The target is a PqqD family protein from Paracoccus.

Target sequence: MILQLGSVDFCRKVQILAYIPSPDCVACDMEEGIAILDLHSNTYFSLDPVGASVWRAIEASPSTLDDLARGIAGEYDVTPEVCRPDIAGLLDDMMQHGLVRTA

Starting antibody Fv, numbered sequentially along each chain: VH: QITLKESGPTLVKPTQTLTLTCTVSGFSVTDYNVNWIRQPPGKALEWLGVISKTNIIAYNAAFMSRLTITKDNSKNQVVLTMNNMDPVDTATYYCARWDPGYTPGVFDYWGQGTLVTVSS VL: DIQMTQSPSSLSASVGDRVTITCKASQDIDNKLAWYQQKPGKAPKLLIYDASSRFTGVPDRFSGSGYGTDFTFTISSLQPEDIATYFCQQNYEDPLTFGQGTKLEIK

Predicted starting complex, target first:
Amino acid sequence: MILQLGSVDFCRKVQILAYIPSPDCVACDMEEGIAILDLHSNTYFSLDPVGASVWRAIEASPSTLDDLARGIAGEYDVTPEVCRPDIAGLLDDMMQHGLVRTA
Amino acid sequence: QITLKESGPTLVKPTQTLTLTCTVSGFSVTDYNVNWIRQPPGKALEWLGVISKTNIIAYNAAFMSRLTITKDNSKNQVVLTMNNMDPVDTATYYCARWDPGYTPGVFDYWGQGTLVTVSS
Amino acid sequence: DIQMTQSPSSLSASVGDRVTITCKASQDIDNKLAWYQQKPGKAPKLLIYDASSRFTGVPDRFSGSGYGTDFTFTISSLQPEDIATYFCQQNYEDPLTFGQGTKLEIK
């Protein structure tokens, strides 16, 4: 059996991945969002209410983009198709800031 | 055609709150990350913080207790609020952007800066 | 915090000279270093990113090199319009930090 992982793994990277919190991040609930401290860099982050909801879902259990879109769609009374692009952009931002990673 | 411009008071008294507005054109604050950076006279530039295209805010820990960054997407503006100003906060304040999809953390366009003097 | 130390703090050179400025990081930052030019009273301009990549529109006389902790910025043939302060900046981790700058003058 031959496993070809190079090009296929690259193409699948964003479609099926579950998100988990970065291990060095500690979160604290705020009145209208969430504050996160990255213990590695000592960087303080602030998330707005949508960002906080996404973070809490990921913190509770590994979550795919589809999982998060459905959850936010239910919470904000919209369709998953409407919010999916915004949540994808937010997850990309969270990845770039080191707040979340893929499992 | 890409521009950032800082506006607000140039003289502030100690203990007062500074509010500066960065107005951008030629790009949207929903596509790029906008930063605040300052330079005290004769000293190195200091990064204050960033607000991302999706409203994640990161602050330099040295300033986080008195610093707030907000954004108005409809006006294409980013606002810096800094409480309890002291004469050591006298500096030229800049806003600058980076492309999160290309070179995060590298400032490709800067505003001209505004000198804020904190004095009795 | 990552400290960035530039040498020299000031420099006088003649038109046509090769100018070299160094920047040292207090820890390994891979190639995550940028160089900026700032003329008095003007906004900084990005010249080099990722240690050696020229930003769009930057003349070839400007170059950068280095990896890890030691970085070099070079002007191969100094022009009169190159009078400015030059500074490095790391983008390896927050908080983003800058060198103190090198003031370049024509003698």

Nothing here was measured: all structures and effects on binding are computed predictions.

The first variant changes light-chain aspartate 94 to serine, in CDR-L3, and predicted binding is much weaker. In the starting design, which serves as the reference, the aspartate rests against target Thr43. With serine, the antibody cannot be placed reliably on the target. The shorter side chain may fill this spot poorly, but there are no dependable new contacts to confirm that.

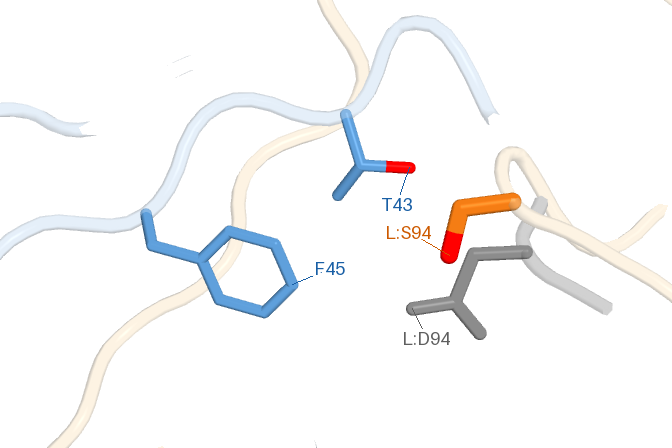
Light-chain aspartate 94 to serine, with the old side chain in gray, the new one in orange, and target Thr43 and Phe45 in blue. These views use one predicted model apiece and draw its polar contacts as dashes; the text counts only contacts that most of the models share.

Changing heavy-chain isoleucine 57 to threonine, in CDR-H2, sharply decreases predicted affinity. The isoleucine lies against Ser46, on a target strand, and the two residues share a backbone hydrogen bond. The variant has no trustworthy binding geometry. Threonine could form the same backbone bond, so the loss may stem from its smaller, more polar side chain.

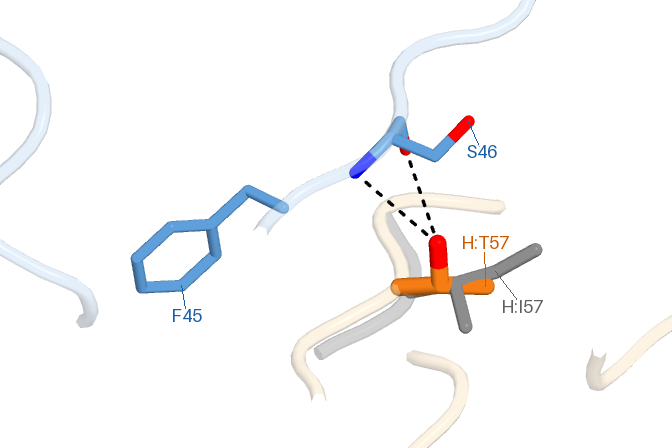
Heavy-chain isoleucine 57 to threonine, beside target Phe45 and Ser46.

In the same loop, heavy-chain serine 52 to asparagine makes predicted binding much stronger. Serine forms a hydrogen bond with Asp93 on a target helix, while the longer asparagine leans on that residue and bonds to target His97 instead.

The interface also shifts elsewhere. Heavy-chain Ala61 gains a backbone bond with target Asn42, heavy-chain Pro104 meets target Gln96, and light-chain Glu93 bonds to target His40. Target Asp93 loses its contact with heavy-chain Lys53 and its bond to the backbone of heavy-chain Thr54. The benefit may come from this wider spread of contacts. This variant becomes the reference.

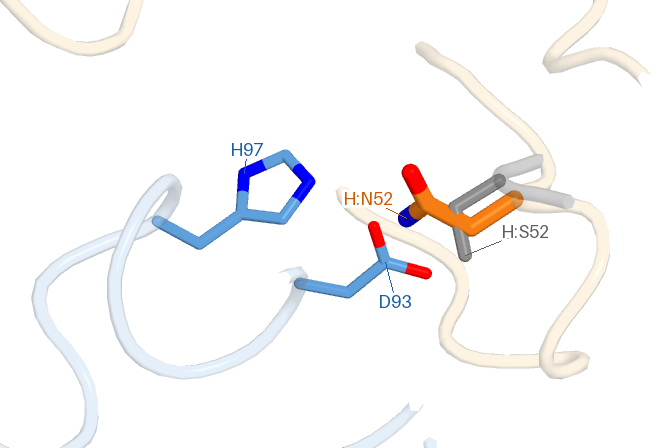
Heavy-chain serine 52 to asparagine, with target Asp93 and His97.

The next variant combines heavy-chain lysine 53 to tyrosine, in CDR-H2, with heavy-chain phenylalanine 107 to leucine, in CDR-H3. Predicted affinity increases. The lysine has no stable target contact in the reference, whereas the tyrosine grazes target Gly89 and Asp93. Neither residue at heavy-chain position 107 engages the target, but heavy-chain Trp98 now settles against target His97. Either a ring over the helix or a repacked CDR-H3 could be responsible. Both changes are carried forward.

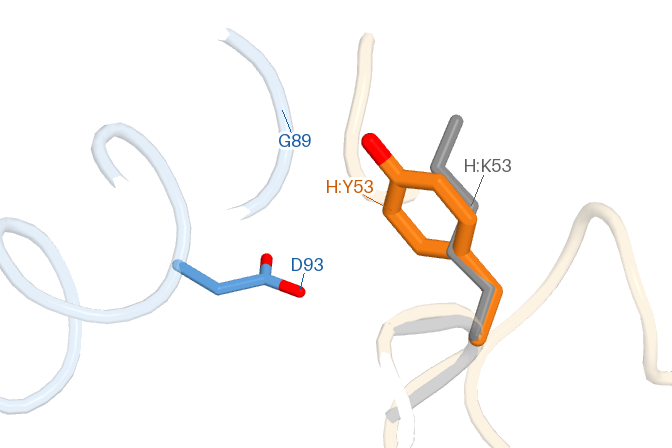
Heavy-chain lysine 53 to tyrosine, near target Gly89 and Asp93.

Heavy-chain isoleucine 57 to tyrosine is computed to be highly unfavorable. The reference has the backbone bond from this position to target Ser46, but the variant yields no reliable complex. Since both a small polar residue and a large aromatic one fare badly, this strand pairing seems to prefer the moderate, nonpolar bulk of isoleucine.

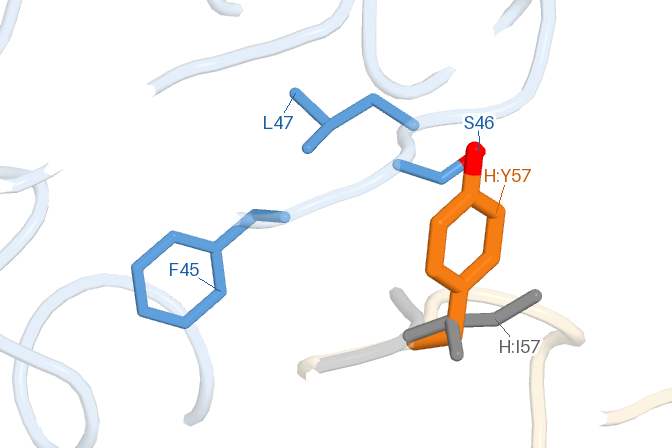
Heavy-chain isoleucine 57 to tyrosine, overlaid on the reference pose with target Phe45, Ser46 and Leu47.

With light-chain aspartate 94 changed to tyrosine, the antibody is expected to be a much weaker binder. In the current reference, the aspartate touches target Thr43 and forms a hydrogen bond with target His97. Tyrosine keeps both interactions and lays its ring against target Phe45 and His97. Heavy-chain Asn52 gains a bond to target Asp93, while heavy-chain Trp98 leaves target His97. These contacts do not readily explain so large a drop, which shows that a fuller interface need not be a better one. The change is not kept.

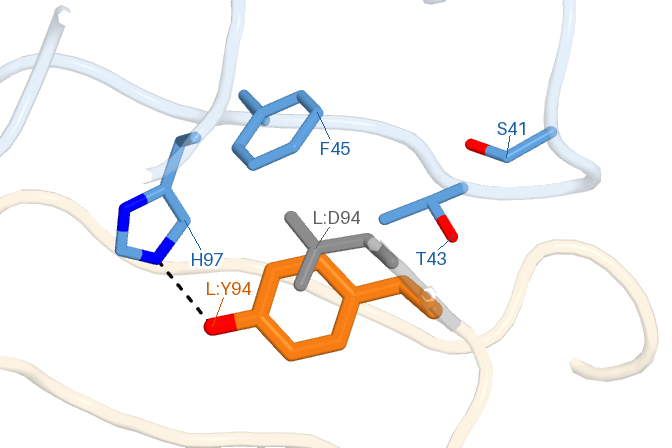
Light-chain aspartate 94 to tyrosine, among target Ser41, Thr43, Phe45 and His97.

In CDR-H3, heavy-chain proline 100 to glutamate greatly decreases predicted affinity. Proline only brushes target Asp93. Glutamate lies against target Gln96 and forms a hydrogen bond with it, but also brings a negative charge close to that of target Asp93. Repulsion probably outweighs the new bond, and the loop may also miss the rigidity of proline.

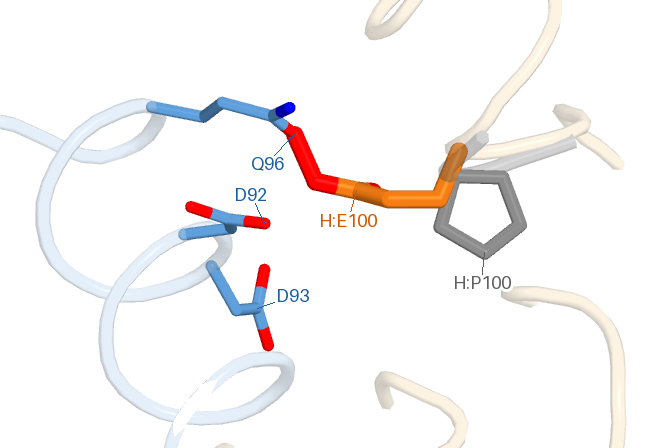
Heavy-chain proline 100 to glutamate, facing target Asp92, Asp93 and Gln96.

Pairing heavy-chain asparagine 52 to proline with heavy-chain proline 104 to threonine gives far weaker predicted binding. In the reference, the asparagine contacts target Asp93 and bonds to target His97, and the CDR-H3 proline sits against target Gln96. The variant's placement is uncertain. Proline cannot reproduce the side-chain bond of asparagine and may distort CDR-H2, although either change could be at fault.

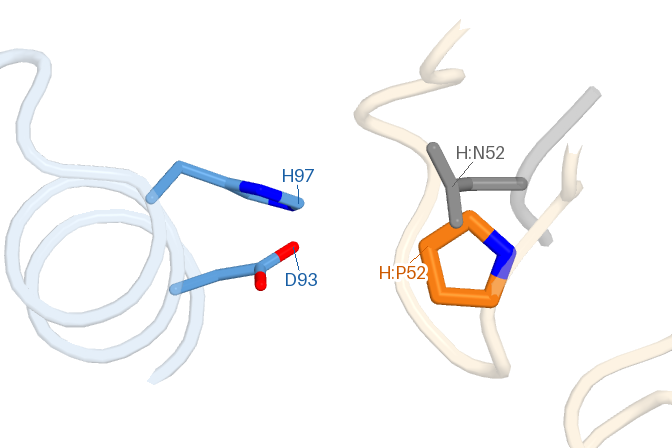
Heavy-chain asparagine 52 to proline, with target Asp93 and His97.

Heavy-chain asparagine 33 to leucine, in CDR-H1, together with heavy-chain glycine 105 to aspartate, in CDR-H3, is computed to be very unfavorable. The asparagine makes only glancing contact with target Asp93, the glycine has no lasting contact, and no dependable complex emerges for the variant. The contacts therefore explain little. One possibility is that CDR-H3 needs the backbone freedom of glycine.

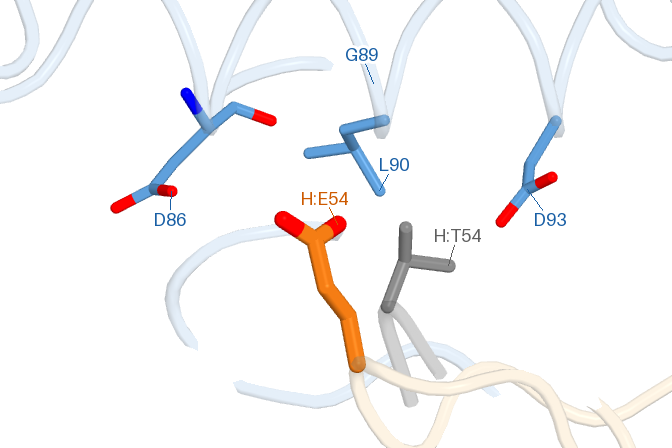
Heavy-chain threonine 54 to glutamate, overlaid on the reference pose with target Asp86, Gly89, Leu90 and Asp93.

When heavy-chain threonine 54 to glutamate accompanies heavy-chain glycine 105 to asparagine, in the variant made just before that pair and from the same reference, predicted affinity falls steeply. The CDR-H2 threonine nestles against target Leu90 and Asp93 and forms a hydrogen bond with the latter, while the glycine does not engage the target. The variant has no convincing bound arrangement. Replacing a hydroxyl with a negative charge beside an aspartate is a plausible cause, but it cannot be separated from the loss of glycine.

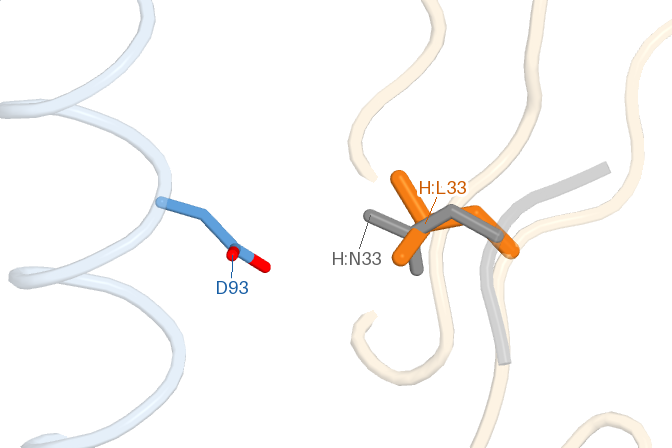
Heavy-chain asparagine 33 to leucine, near target Asp93.

A variant with heavy-chain threonine 103 to proline and light-chain aspartate 94 to phenylalanine is expected to bind far more weakly. The CDR-H3 threonine has no persistent target contact, whereas the aspartate meets target Thr43 and bonds to target His97. The new side chains cannot be located with confidence. Phenylalanine lacks a polar group for that bond, and proline could reshape CDR-H3, so both are suspects.

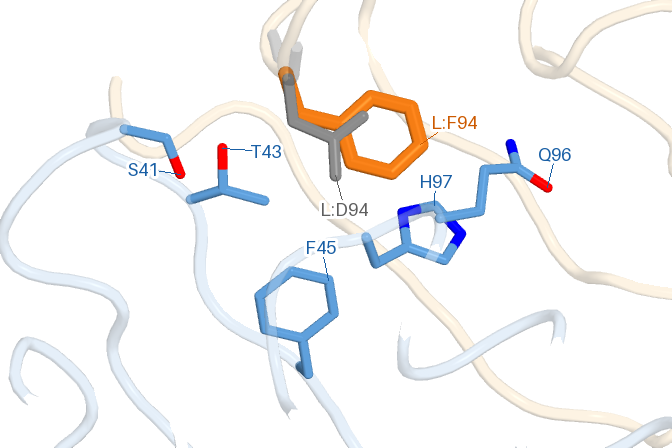
Light-chain aspartate 94 to phenylalanine, overlaid on the reference pose with target Thr43, Phe45 and His97.

Changing heavy-chain tyrosine 53 to leucine and heavy-chain alanine 58 to glutamate, both in CDR-H2, strongly decreases predicted affinity. In the reference, the tyrosine skims target Gly89 and Asp93, and the alanine sits against target Phe45. The variant does not settle into a reliable complex. A long, charged glutamate seems ill suited to a spot where a methyl group meets an aromatic ring, though the leucine may contribute too.

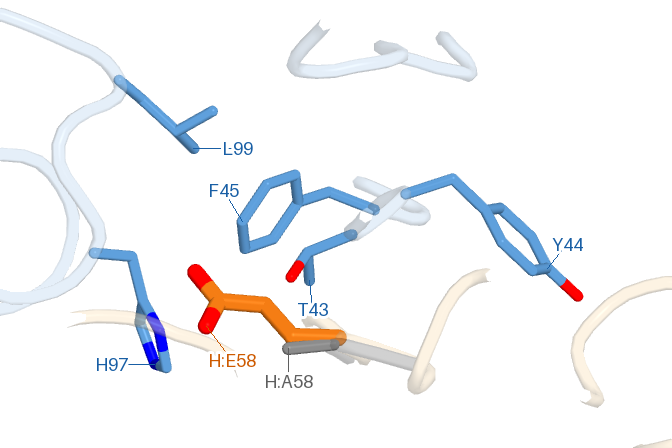
Heavy-chain alanine 58 to glutamate, overlaid on the reference pose with target Thr43, Tyr44, Phe45, His97 and Leu99.

Combining heavy-chain asparagine 52 to serine with light-chain aspartate 94 to tyrosine makes predicted binding stronger. Serine bonds to target Asp93, giving up the asparagine's bond to target His97. The tyrosine retains the aspartate's contact with target Thr43 and bond to target His97, and adds packing against target Phe45 and His97. Heavy-chain Tyr53 sits more firmly on target Asp93, and heavy-chain Ile56 extends to target His97 and Leu99. Heavy-chain Ala61 and Trp98 lose their contacts with target Asn42 and His97, respectively.

The same light-chain tyrosine is computed to be very unfavorable alongside heavy-chain Asn52, and that position is the only difference between the two variants. Asparagine and tyrosine both reach for target His97, so they may compete there, while serine leaves room. The pair is carried forward in the new reference.

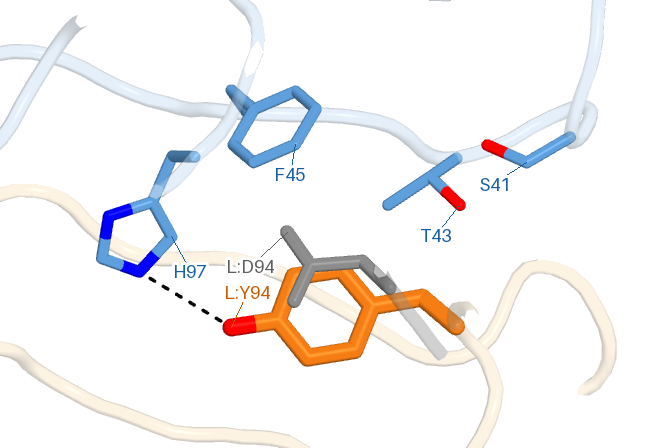
Light-chain aspartate 94 to tyrosine, with target Ser41, Thr43, Phe45 and His97.

Heavy-chain tyrosine 53 to arginine leaves predicted affinity essentially unchanged. Arginine lies against target Asp93 just as tyrosine does, and its positive charge brings no evident advantage beside that acidic residue. Covering the helix surface may matter more here than charge. The reference keeps tyrosine.

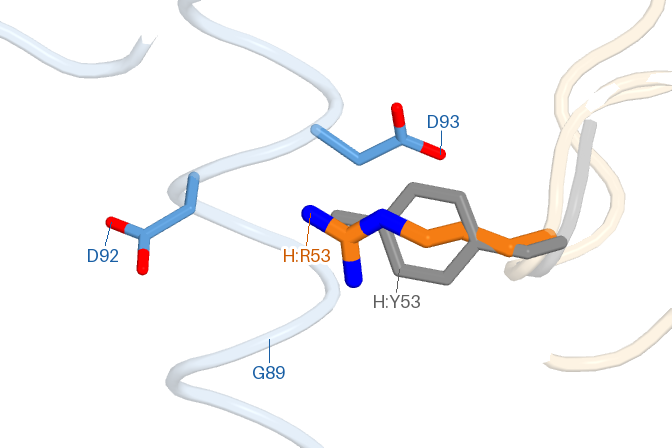
Heavy-chain tyrosine 53 to arginine, beside target Gly89, Asp92 and Asp93.

With heavy-chain tyrosine 53 changed to asparagine, predicted binding is weaker. Firm contact with target Asp93 shrinks to a light touch. Taken with the arginine result, this suggests that the position needs a side chain large enough to lie along the helix. Tyrosine again stays.

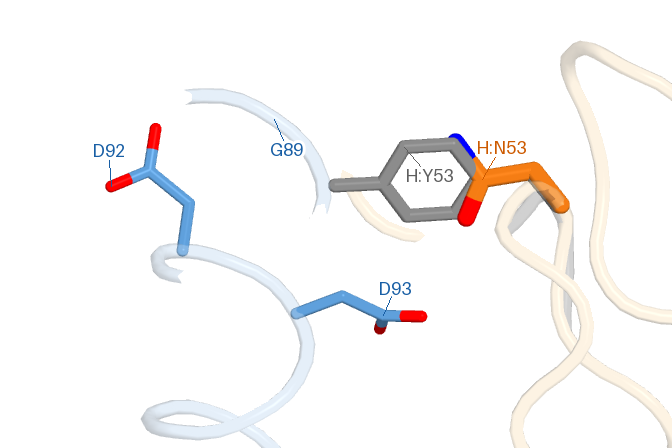
Heavy-chain tyrosine 53 to asparagine, beside target Gly89, Asp92 and Asp93.

Heavy-chain asparagine 33 to phenylalanine plus heavy-chain threonine 54 to valine is computed to be strongly unfavorable. The asparagine lightly touches target Gln96 and His97, and the phenylalanine presses against the histidine. Valine preserves the threonine's packing with target Leu90 and Asp93 but loses its hydrogen bond. Elsewhere, heavy-chain Ala61 regains target Asn42, heavy-chain Met64 adds a backbone bond to target Tyr44, and heavy-chain Pro104 parts from target Gln96. Covering a charged aspartate while removing its hydroxyl partner could be costly, but the phenylalanine may also crowd the site. Neither change is kept.

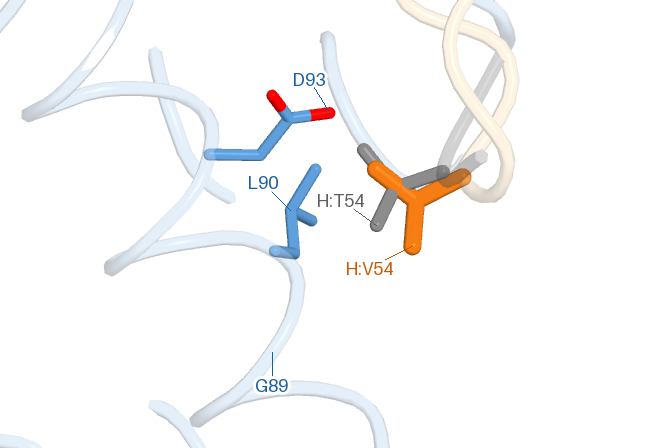
Heavy-chain threonine 54 to valine, with target Gly89, Leu90 and Asp93.

The best design overall carries heavy-chain lysine 53 to tyrosine, heavy-chain phenylalanine 107 to leucine and light-chain aspartate 94 to tyrosine, with heavy-chain position 52 back at its original serine. Its complex is modelled with confidence, and it is expected to be a much stronger binder than the starting antibody.

Final sequence: VH: QITLKESGPTLVKPTQTLTLTCTVSGFSVTDYNVNWIRQPPGKALEWLGVISYTNIIAYNAAFMSRLTITKDNSKNQVVLTMNNMDPVDTATYYCARWDPGYTPGVLDYWGQGTLVTVSS VL: DIQMTQSPSSLSASVGDRVTITCKASQDIDNKLAWYQQKPGKAPKLLIYDASSRFTGVPDRFSGSGYGTDFTFTISSLQPEDIATYFCQQNYEYPLTFGQGTKLEIK

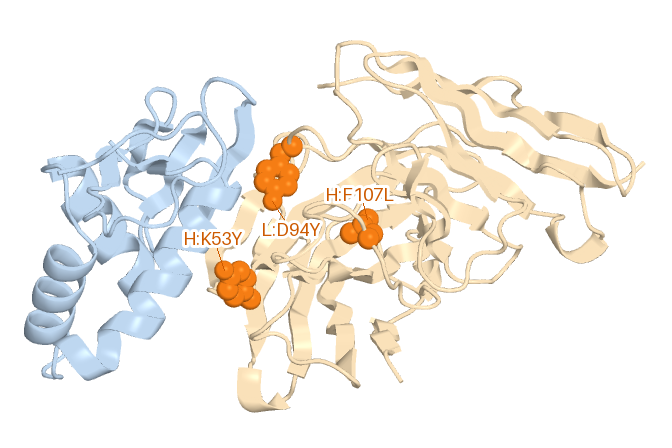
The whole final complex, with the target in pale blue, the antibody in pale orange and the side chains that differ from the start as orange spheres.

Against this target, the predictions favor a CDR-H2 that engages both a strand and a helix. Along the strand, heavy-chain Ile57 and Tyr59 make backbone bonds with target Ser46 and Tyr44, and the small heavy-chain Ala58 fits against target Phe45. Hydrophobic heavy-chain Ile56 sits among target Leu47, Leu90, Met94 and Leu99, and heavy-chain Asn55 bonds to target Asp48. On the helix, target Asp93 is best served by small hydroxyl side chains at heavy-chain positions 52 and 54, with a large residue such as tyrosine or arginine between them. Heavy-chain Pro100 and Pro104 hold target Gln96. A tyrosine at light-chain position 94 covers target Thr43, Phe45 and His97, and is favored with serine, but not asparagine, at heavy-chain position 52.

The predictions argue against threonine or tyrosine at heavy-chain position 57, asparagine at heavy-chain position 53, serine at light-chain position 94, and negative charge near target Asp93. Less certainly, because these changes appear only in pairs, they also discourage replacing heavy-chain Asn33, Thr54, Ala58 or Gly105.